# Side-chain replacements in a minibinder against a DUF695 protein

An arginine stood out on a strand of the target, a DUF695 domain-containing protein from Pseudomonadota, where its long, charged side chain met the helix of a 66-residue minibinder. Every structure and outcome here came from computation, not from measurement.

Target sequence: MTTRAEALGRIVRTWKDEQRILWSYVPELPSQPARDATPWLTILRWEYDGSAHEGMPTAEANQHMLMLEAALGKIERPEFCVEAYRRIGAGIREFYFYIADRDKFLDEFNNCLAEDPRYPITLKFYKDEEWSELRDLISDFKDVT

Starting binder: MSKESRKKGPYAEVEAEVKVERESPDTLVLFINYGGKTAIVRVPASLSSWQIAEAVARAVDELMRQ

The two are predicted to dock like this:
Amino acid sequence: MTTRAEALGRIVRTWKDEQRILWSYVPELPSQPARDATPWLTILRWEYDGSAHEGMPTAEANQHMLMLEAALGKIERPEFCVEAYRRIGAGIREFYFYIADRDKFLDEFNNCLAEDPRYPITLKFYKDEEWSELRDLISDFKDVT
Amino acid sequence: MSKESRKKGPYAEVEAEVKVERESPDTLVLFINYGGKTAIVRVPASLSSWQIAEAVARAVDELMRQ
Repeated sequence: MTTRAEALGRIVRTWKDEQRILWSYVPELPSQPARDATPWLTILRWEYDGSAHEGMPTAEANQHMLMLEAALGKIERPEFCVEAYRRIGAGIREFYFYIADRDKFLDEFNNCLAEDPRYPITLKFYKDEEWSELRDLISDFKDVT
Repeated sequence: MSKESRKKGPYAEVEAEVKVERESPDTLVLFINYGGKTAIVRVPASLSSWQIAEAVARAVDELMRQ
């Protein structure tokens, strides 16, 4: 998947128990049609061993995470699967995105990963028609100076 | 949804605006804006998204030392 050269994002660093957490997000909600079409907040969570690298993954885990990112990039498109934000640190990697349909998403997700290694990930879905999760994150970080 | 970790501890505390451009098959150029200051950083195109975020955070730390 080709990454767009003009992608605009925000980066925030926070600390938990002296371990850094890096957040990446787009500071704007998508268009109304895209929000209306994608009512399911989807949280992909990957727990990894961060003990050797101040809460960050090993090179091997990082390589597998890169492969997962490539798969997610193939699924992302307006009105089907729209990424909201990502975080990493303290042994946890999470991707937050909104999808149109859980079954169709799972079909595409599983197809994209069919020949990949098994990743230690979980998926959870929450109805979030107002996109409150991203709105709250933007608001929480808005006061950073 | 749990928001616990977003509001605890000191932020380092940078909300940096980042634009990414591919300069070559092997190199990305990061255009970083923080507080009206800018930095341009080149990183390997093979970096994962969190490694790019780390490079941004480091660039902002350097801007703040100047």

That arginine was Arg13. The binder's first strand paired with the target's backbone at Gly9 and Ile11, while its helix lay across target Ile11, Arg13 and Leu22 and reached Asn62. Each design below was built on the template, meaning the best sequence so far, and compared with it.

## 1. Position 57

With methionine in place of Ala57, the design was predicted to bind far better. From the binder's helix, alanine had touched only target Arg13, whereas methionine also lay against Ile11 and Val12. The longer nonpolar side chain probably filled space between the helix and the target strand. This design became the template.

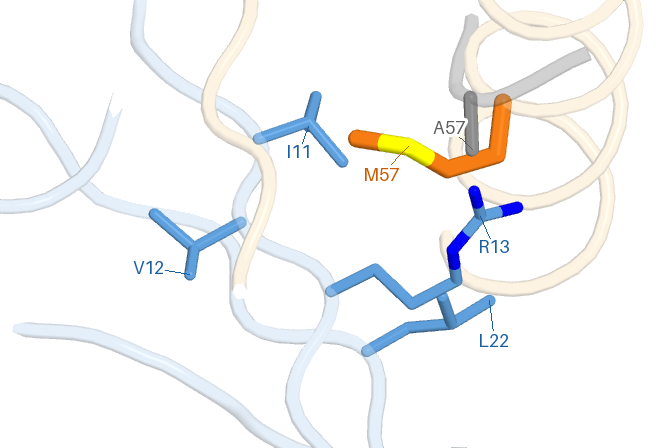
Methionine (orange) in place of Ala57 (gray), with target Ile11, Val12, Arg13 and Leu22 in blue. The close-ups each come from a single predicted structure, whose polar contacts are dashed; the discussion ignores those that don't recur across predictions.

## 2. Position 12

Glycine in place of Ala12 left the modelled interaction about as strong as before. Both versions of this loop residue hydrogen-bonded to target Trp15 through the backbone, which suggests that alanine's methyl group contributed little. The template kept alanine.

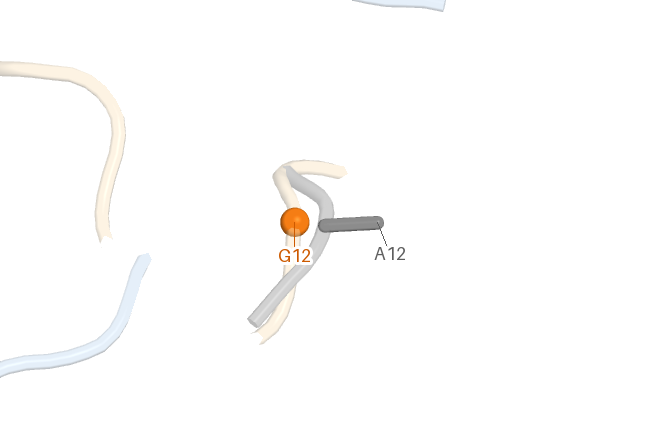
Glycine in place of Ala12, with no target residue near enough to show.

## 3. Position 61

Serine in place of Asp61 made the modelled interaction much weaker. Aspartate, on the helix, had formed a salt bridge with target Arg13, but the shorter, neutral serine found no lasting partner. Some binder loop contacts also disappeared, including that of Tyr11 with target Glu18. Losing the charge pair was the likeliest cause, and aspartate stayed.

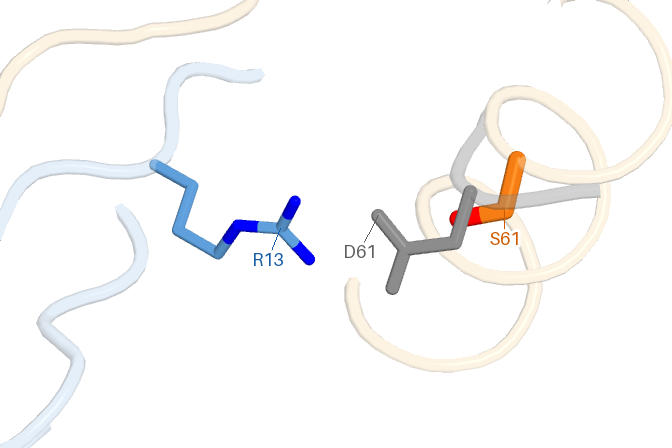
Serine in place of Asp61, beside target Arg13.

## 4. Position 14

Predicted binding was essentially unchanged by isoleucine in place of Val14. Either residue joined the binder's first strand to target Arg13 by a hydrogen bond between backbones. Both are beta-branched and suit strands, which may explain the tolerance, although the binder's Met1 and Arg6 lost contacts. Valine was retained.

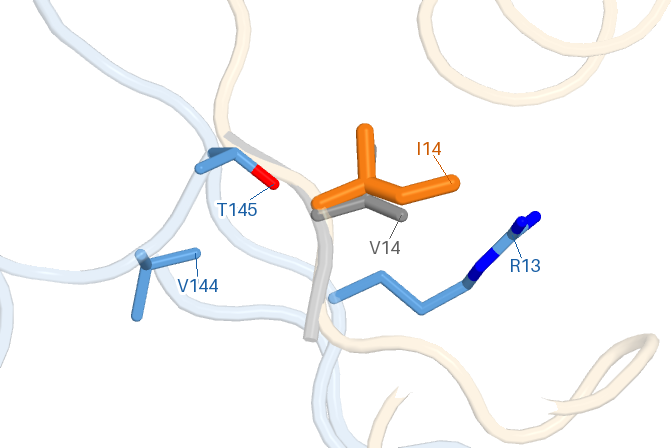
Isoleucine in place of Val14, near target Arg13, Val144 and Thr145.

## 5. Position 13

The design with serine in place of Glu13 was predicted to bind better. This loop position rested against target Thr14 and Val144 both before and after, so its own contacts did not explain the gain. The neighboring binder Val14 now touched target Arg13, hinting that a smaller residue let the strand settle. Serine joined Met57 in the template.

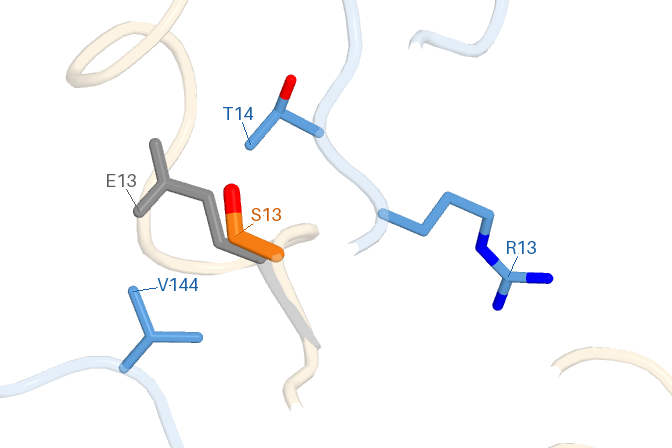
Serine in place of Glu13, with target Arg13, Thr14 and Val144.

## 6. Position 57

With phenylalanine in place of Met57, the modelled interaction became far weaker. The ring kept methionine's contacts with target Ile11, Val12 and Arg13 and added Leu22. Elsewhere, however, binder Val20 lost its backbone pairing with target Ala7, and binder Ser49 its hydrogen bond to target Glu69. A rigid ring may have fitted only by disturbing the wider interface. Methionine remained.

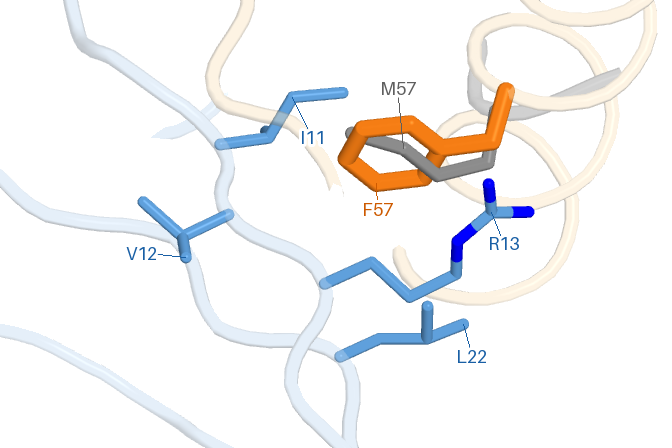
Phenylalanine in place of Met57, among target Ile11, Val12, Arg13 and Leu22.

## 7. Positions 7 and 49

Arginine in place of Lys7, together with alanine in place of Ser49, gave a design predicted to bind far worse. In the loop, lysine's salt bridge to target Asp140 gave way to glancing contacts. On the helix, serine had hydrogen-bonded to target Glu6, Glu69, Arg86 and Arg93, a network that alanine, lacking a hydroxyl, did not sustain. Either loss could have mattered, and neither replacement was kept.

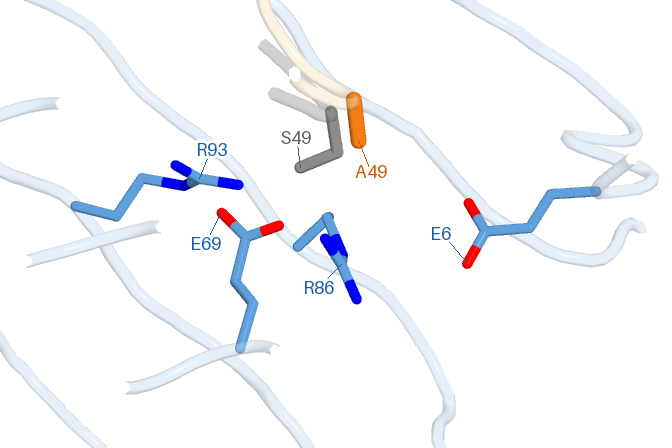
Alanine in place of Ser49, with target Glu6, Glu69, Arg86 and Arg93.

## 8. Positions 13 and 17

The modelled interaction weakened sharply with glutamine in place of Ser13 and aspartate in place of Glu17. Glutamine touched target Thr14 and Val144, as serine had. On the strand, the shorter aspartate preserved the salt bridge to target Arg10 but no longer packed against it. Binder Arg22 also came near the similarly charged target Arg4. The effects could not be separated, and the template stood.

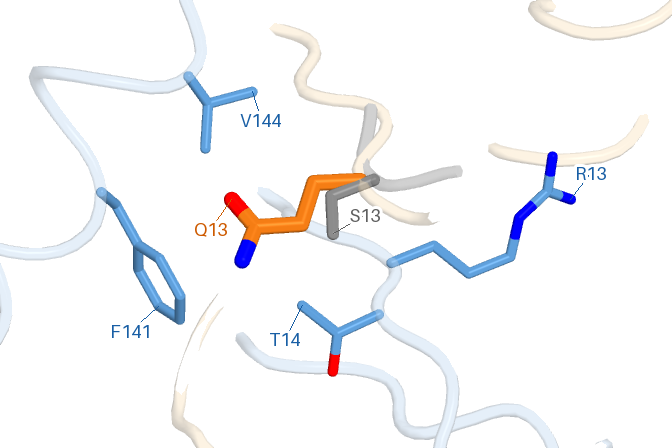
Glutamine in place of Ser13, near target Arg13, Thr14, Phe141 and Val144.

## 9. Position 57

Carrying isoleucine in place of Met57, the binder was predicted to bind much worse. Isoleucine still met target Ile11 and Arg13 but missed Val12, and binder Ser13 and Val14 each lost packing. Although similar to methionine in size, isoleucine branches near the backbone and probably lacked the reach. It was not adopted.

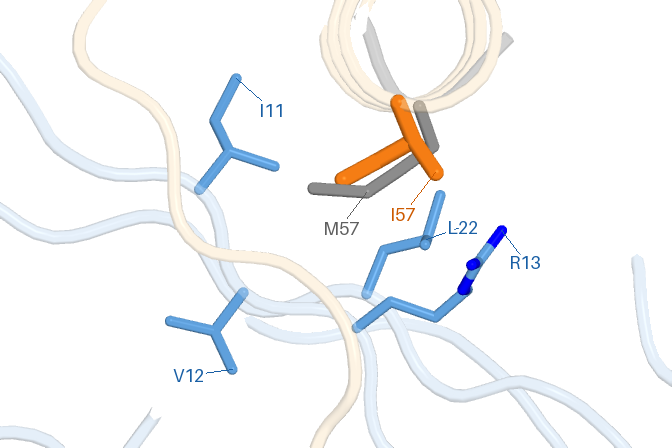
Isoleucine in place of Met57, with target Ile11, Val12, Arg13 and Leu22.

## 10. Positions 14 and 15

Threonine in place of Val14 and alanine in place of Glu15 made the modelled interaction stronger. Threonine kept the strand's backbone bond to target Arg13, without valine's packing. Alanine touched only target Val144, giving up glutamate's salt bridge to Arg10 and its contacts with Val12, Tyr25 and Thr145. These losses did not explain the improvement, and neither replacement could be credited alone. Both entered the template.

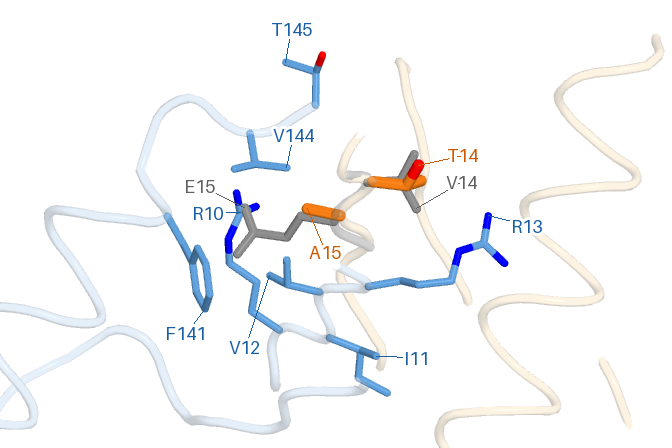
Threonine in place of Val14 and alanine in place of Glu15, with target Arg10 to Arg13, Phe141, Val144 and Thr145.

## 11. Positions 7 and 57

A design combining histidine in place of Lys7 with glycine in place of Met57 was predicted to bind worse. Lysine had no stable partner in this template, while histidine reached target Asp140 and Phe141. Glycine made a backbone hydrogen bond to target Arg13 but had no side chain to cover the strand. That loss plausibly outweighed the new loop contacts, though the pairing left this uncertain. Both were dropped.

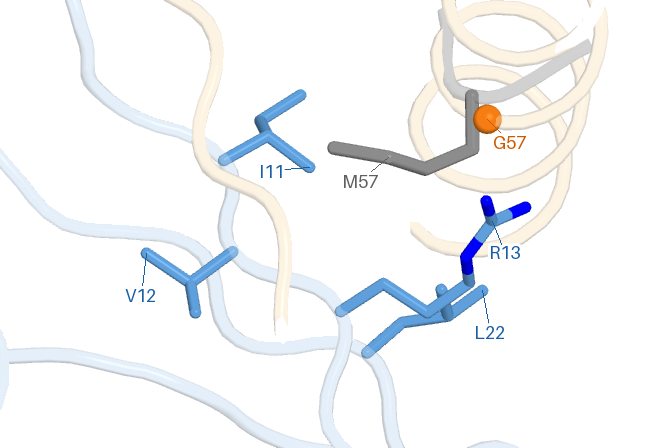
Glycine in place of Met57, opposite target Ile11, Val12, Arg13 and Leu22.

## 12. Position 12

Valine in place of Ala12 made no appreciable difference to predicted binding. The backbone hydrogen bond to target Trp15 persisted, as it had with glycine, so this loop position seemed indifferent among small side chains. The template was unchanged.

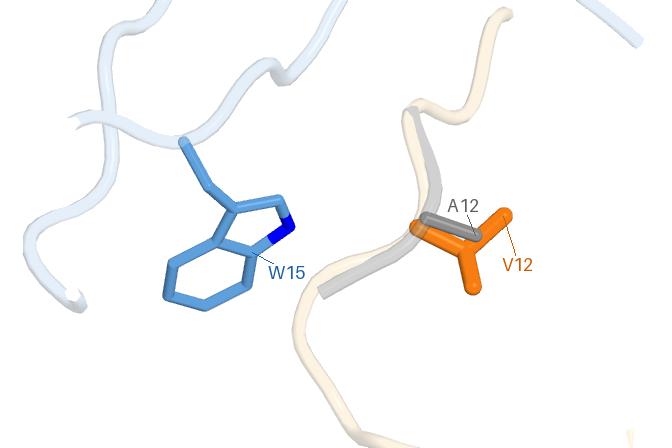
Valine in place of Ala12, beside target Trp15.

## 13. Positions 12 and 16

With methionine in place of Ala12 and aspartate in place of Ala16, the modelled interaction was far weaker. Methionine traded the bond to target Trp15 for packing against target Val12, Thr14, Phe141 and Val144. Aspartate lost alanine's backbone pairing with target Ile11, binder Thr14 lost its own with target Arg13, and the binder shifted on the target. Aspartate generally suits strands poorly, but methionine could also have pulled the loop aside. Neither was carried forward.

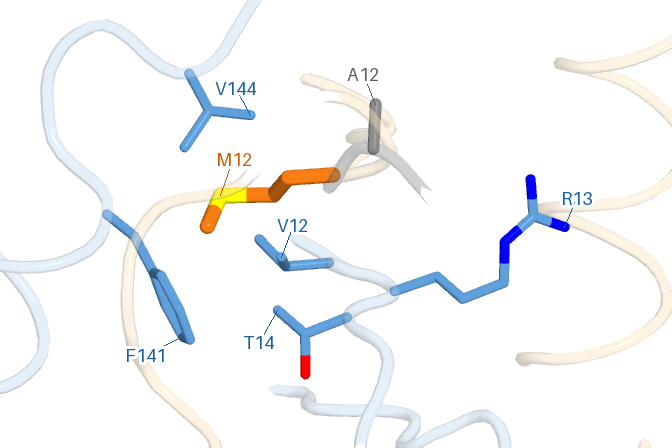
Methionine in place of Ala12, among target Val12, Arg13, Thr14, Phe141 and Val144.

## 14. Position 15

The design with methionine in place of Ala15 was predicted to bind about as well as the template. Beyond alanine's contact with target Val144, methionine reached Arg10, Val12 and Phe141, and its backbone bonded to Thr145. As with glutamate earlier, more contacts at this strand position brought no evident advantage. Alanine stayed.

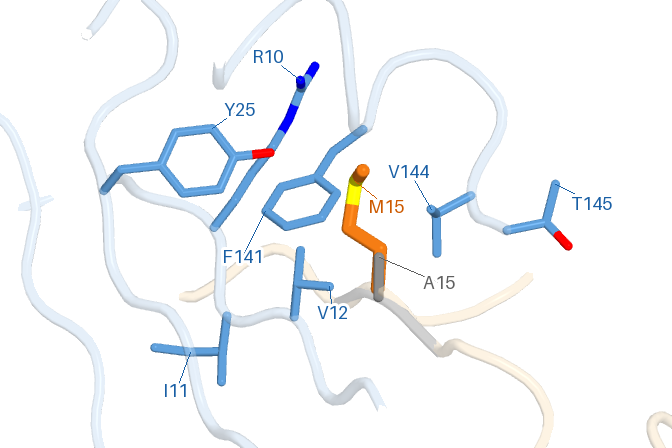
Methionine in place of Ala15, with target residues including Arg10, Val12, Phe141, Val144 and Thr145.

## 15. Position 54

The modelled interaction held steady with tryptophan in place of Glu54. This helix position exchanged a salt bridge to target Arg20 for packing against Arg20, Leu22 and Met56. Surface buried by the large ring may have offset the lost charge pair. The template retained glutamate.

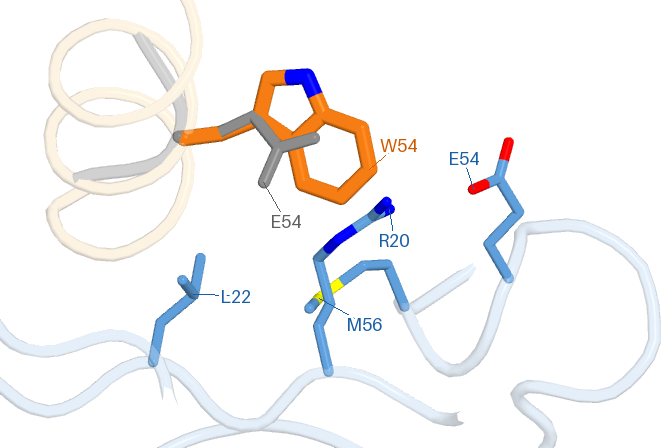
Tryptophan in place of binder Glu54, near target Arg20, Leu22 and Met56.

## 16. Position 17

Asparagine in place of Glu17 left predicted binding much the same. In this template, glutamate only grazed target Gly9 and Arg10, so removing its charge probably cost little. Asparagine's amide hydrogen-bonded to Arg10 without clear benefit, and the replacement was not kept.

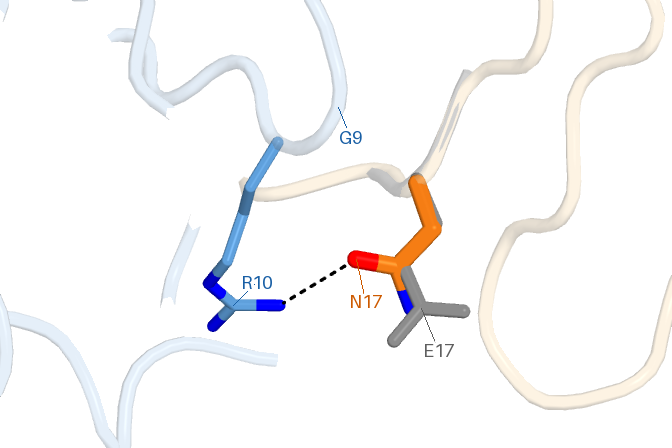
Asparagine in place of Glu17, beside target Gly9 and Arg10.

## 17. Positions 13 and 34

Proline in place of Ser13, paired with phenylalanine in place of Tyr34, scarcely altered the strength of the modelled interaction. Proline kept the loop against target Val144 and added target Thr14. On the binder's second strand, either aromatic ring merely brushed target Thr145, suggesting little role for tyrosine's hydroxyl. The template took neither.

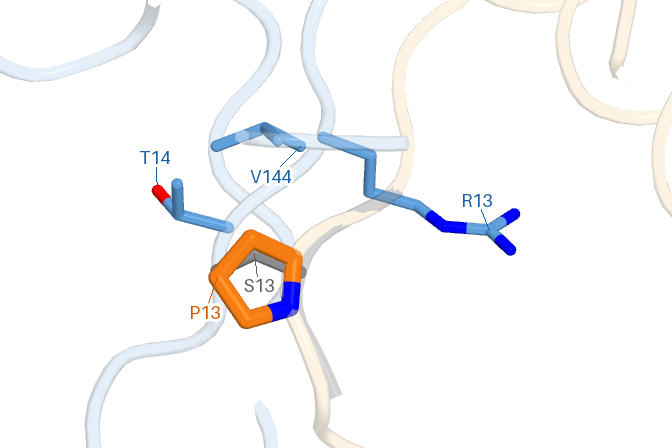
Proline in place of Ser13, with target Arg13, Thr14 and Val144.

## 18. Positions 14 and 56

Given tyrosine in place of Thr14 and leucine in place of Val56, the binder was predicted to bind far worse. Tyrosine maintained the backbone bond to target Arg13, and leucine, like valine, rested on target Ile11. However, binder Met57 lost touch with target Val12. Added bulk on the strand or the helix may have disturbed that packing. Both replacements were set aside.

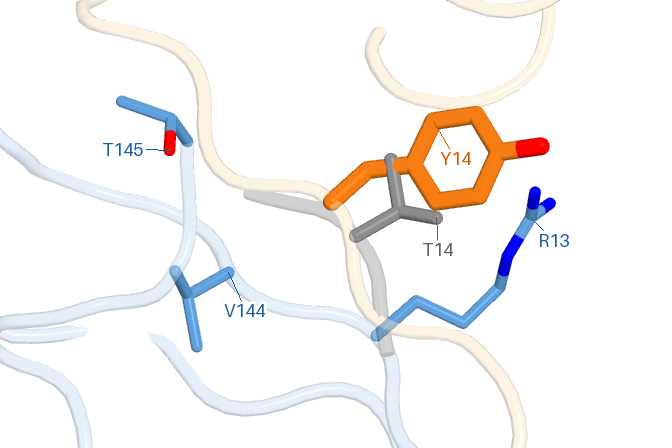
Tyrosine in place of binder Thr14, near target Arg13, Val144 and Thr145.

## 19. Position 57

Isoleucine in place of Met57, now on the template carrying Thr14 and Ala15, weakened the modelled interaction. Again it touched target Ile11 and Arg13 but not Val12, and binder Ser48 also parted from target Leu66. A decline in both backgrounds supported the inference that shape mattered here as well as hydrophobicity. Methionine was kept.

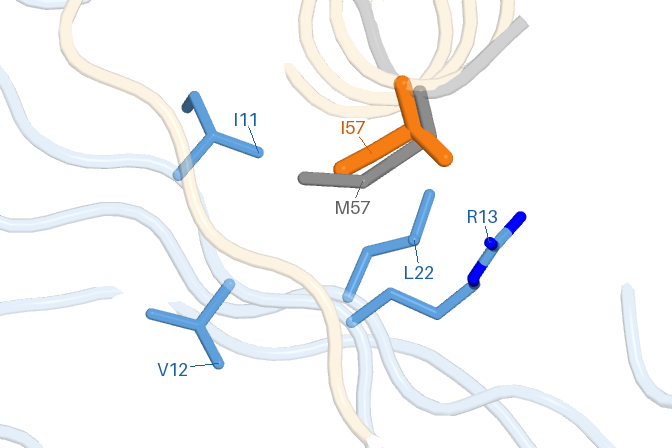
Isoleucine in place of Met57, facing target Ile11, Val12, Arg13 and Leu22.

## What this target wants from a binder

The best overall was design 10, with serine in place of Glu13, threonine in place of Val14, alanine in place of Glu15 and methionine in place of Ala57. It was predicted to bind far better than the starting binder, and its interface was modelled with confidence.

Final binder: MSKESRKKGPYASTAAEVKVERESPDTLVLFINYGGKTAIVRVPASLSSWQIAEAVMRAVDELMRQ

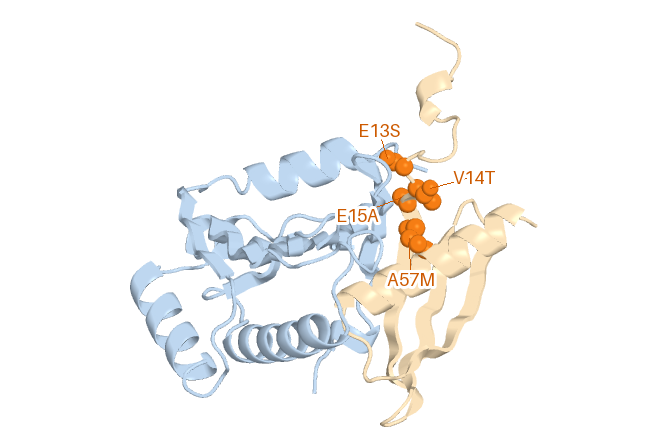
The final complex, with the target in pale blue, the binder in pale orange and side chains that differ from the start as orange spheres.

The predictions favored a binder that engaged the target's strand through both backbone and side chains. Binder Thr14, Ala16 and Val18 paired with the backbone of target Arg13, Ile11 and Gly9, and binder Val20 and Glu21 continued the pairing to target Glu6 and Ala5. On the helix, the clearest preferences were a long, flexible, unbranched methionine at 57, covering target Ile11 to Arg13, and an acidic side chain at 61 to pair with that arginine.

At the helix's other end, the favored design used the hydroxyl of Ser49 to meet target Glu69, Arg86 and Arg93, though this serine was never replaced alone. Binder Trp50 lay against target Met56, Pro57 and Ile88, and joined binder Ser48 and Gln51 in hydrogen-bonding to target Asn62. Those positions went untested.

The predictions leaned toward compact residues at binder position 13 and tolerated small ones at 12, along with varied chemistry at 15 and 54. They disfavored alanine, isoleucine or phenylalanine at 57 and serine at 61. Less certainly, because the evidence came from paired replacements, they argued against alanine at 49, aspartate at 16 or 17, tyrosine at 14 and leucine at 56. Extra contacts alone were no reliable sign of stronger predicted binding.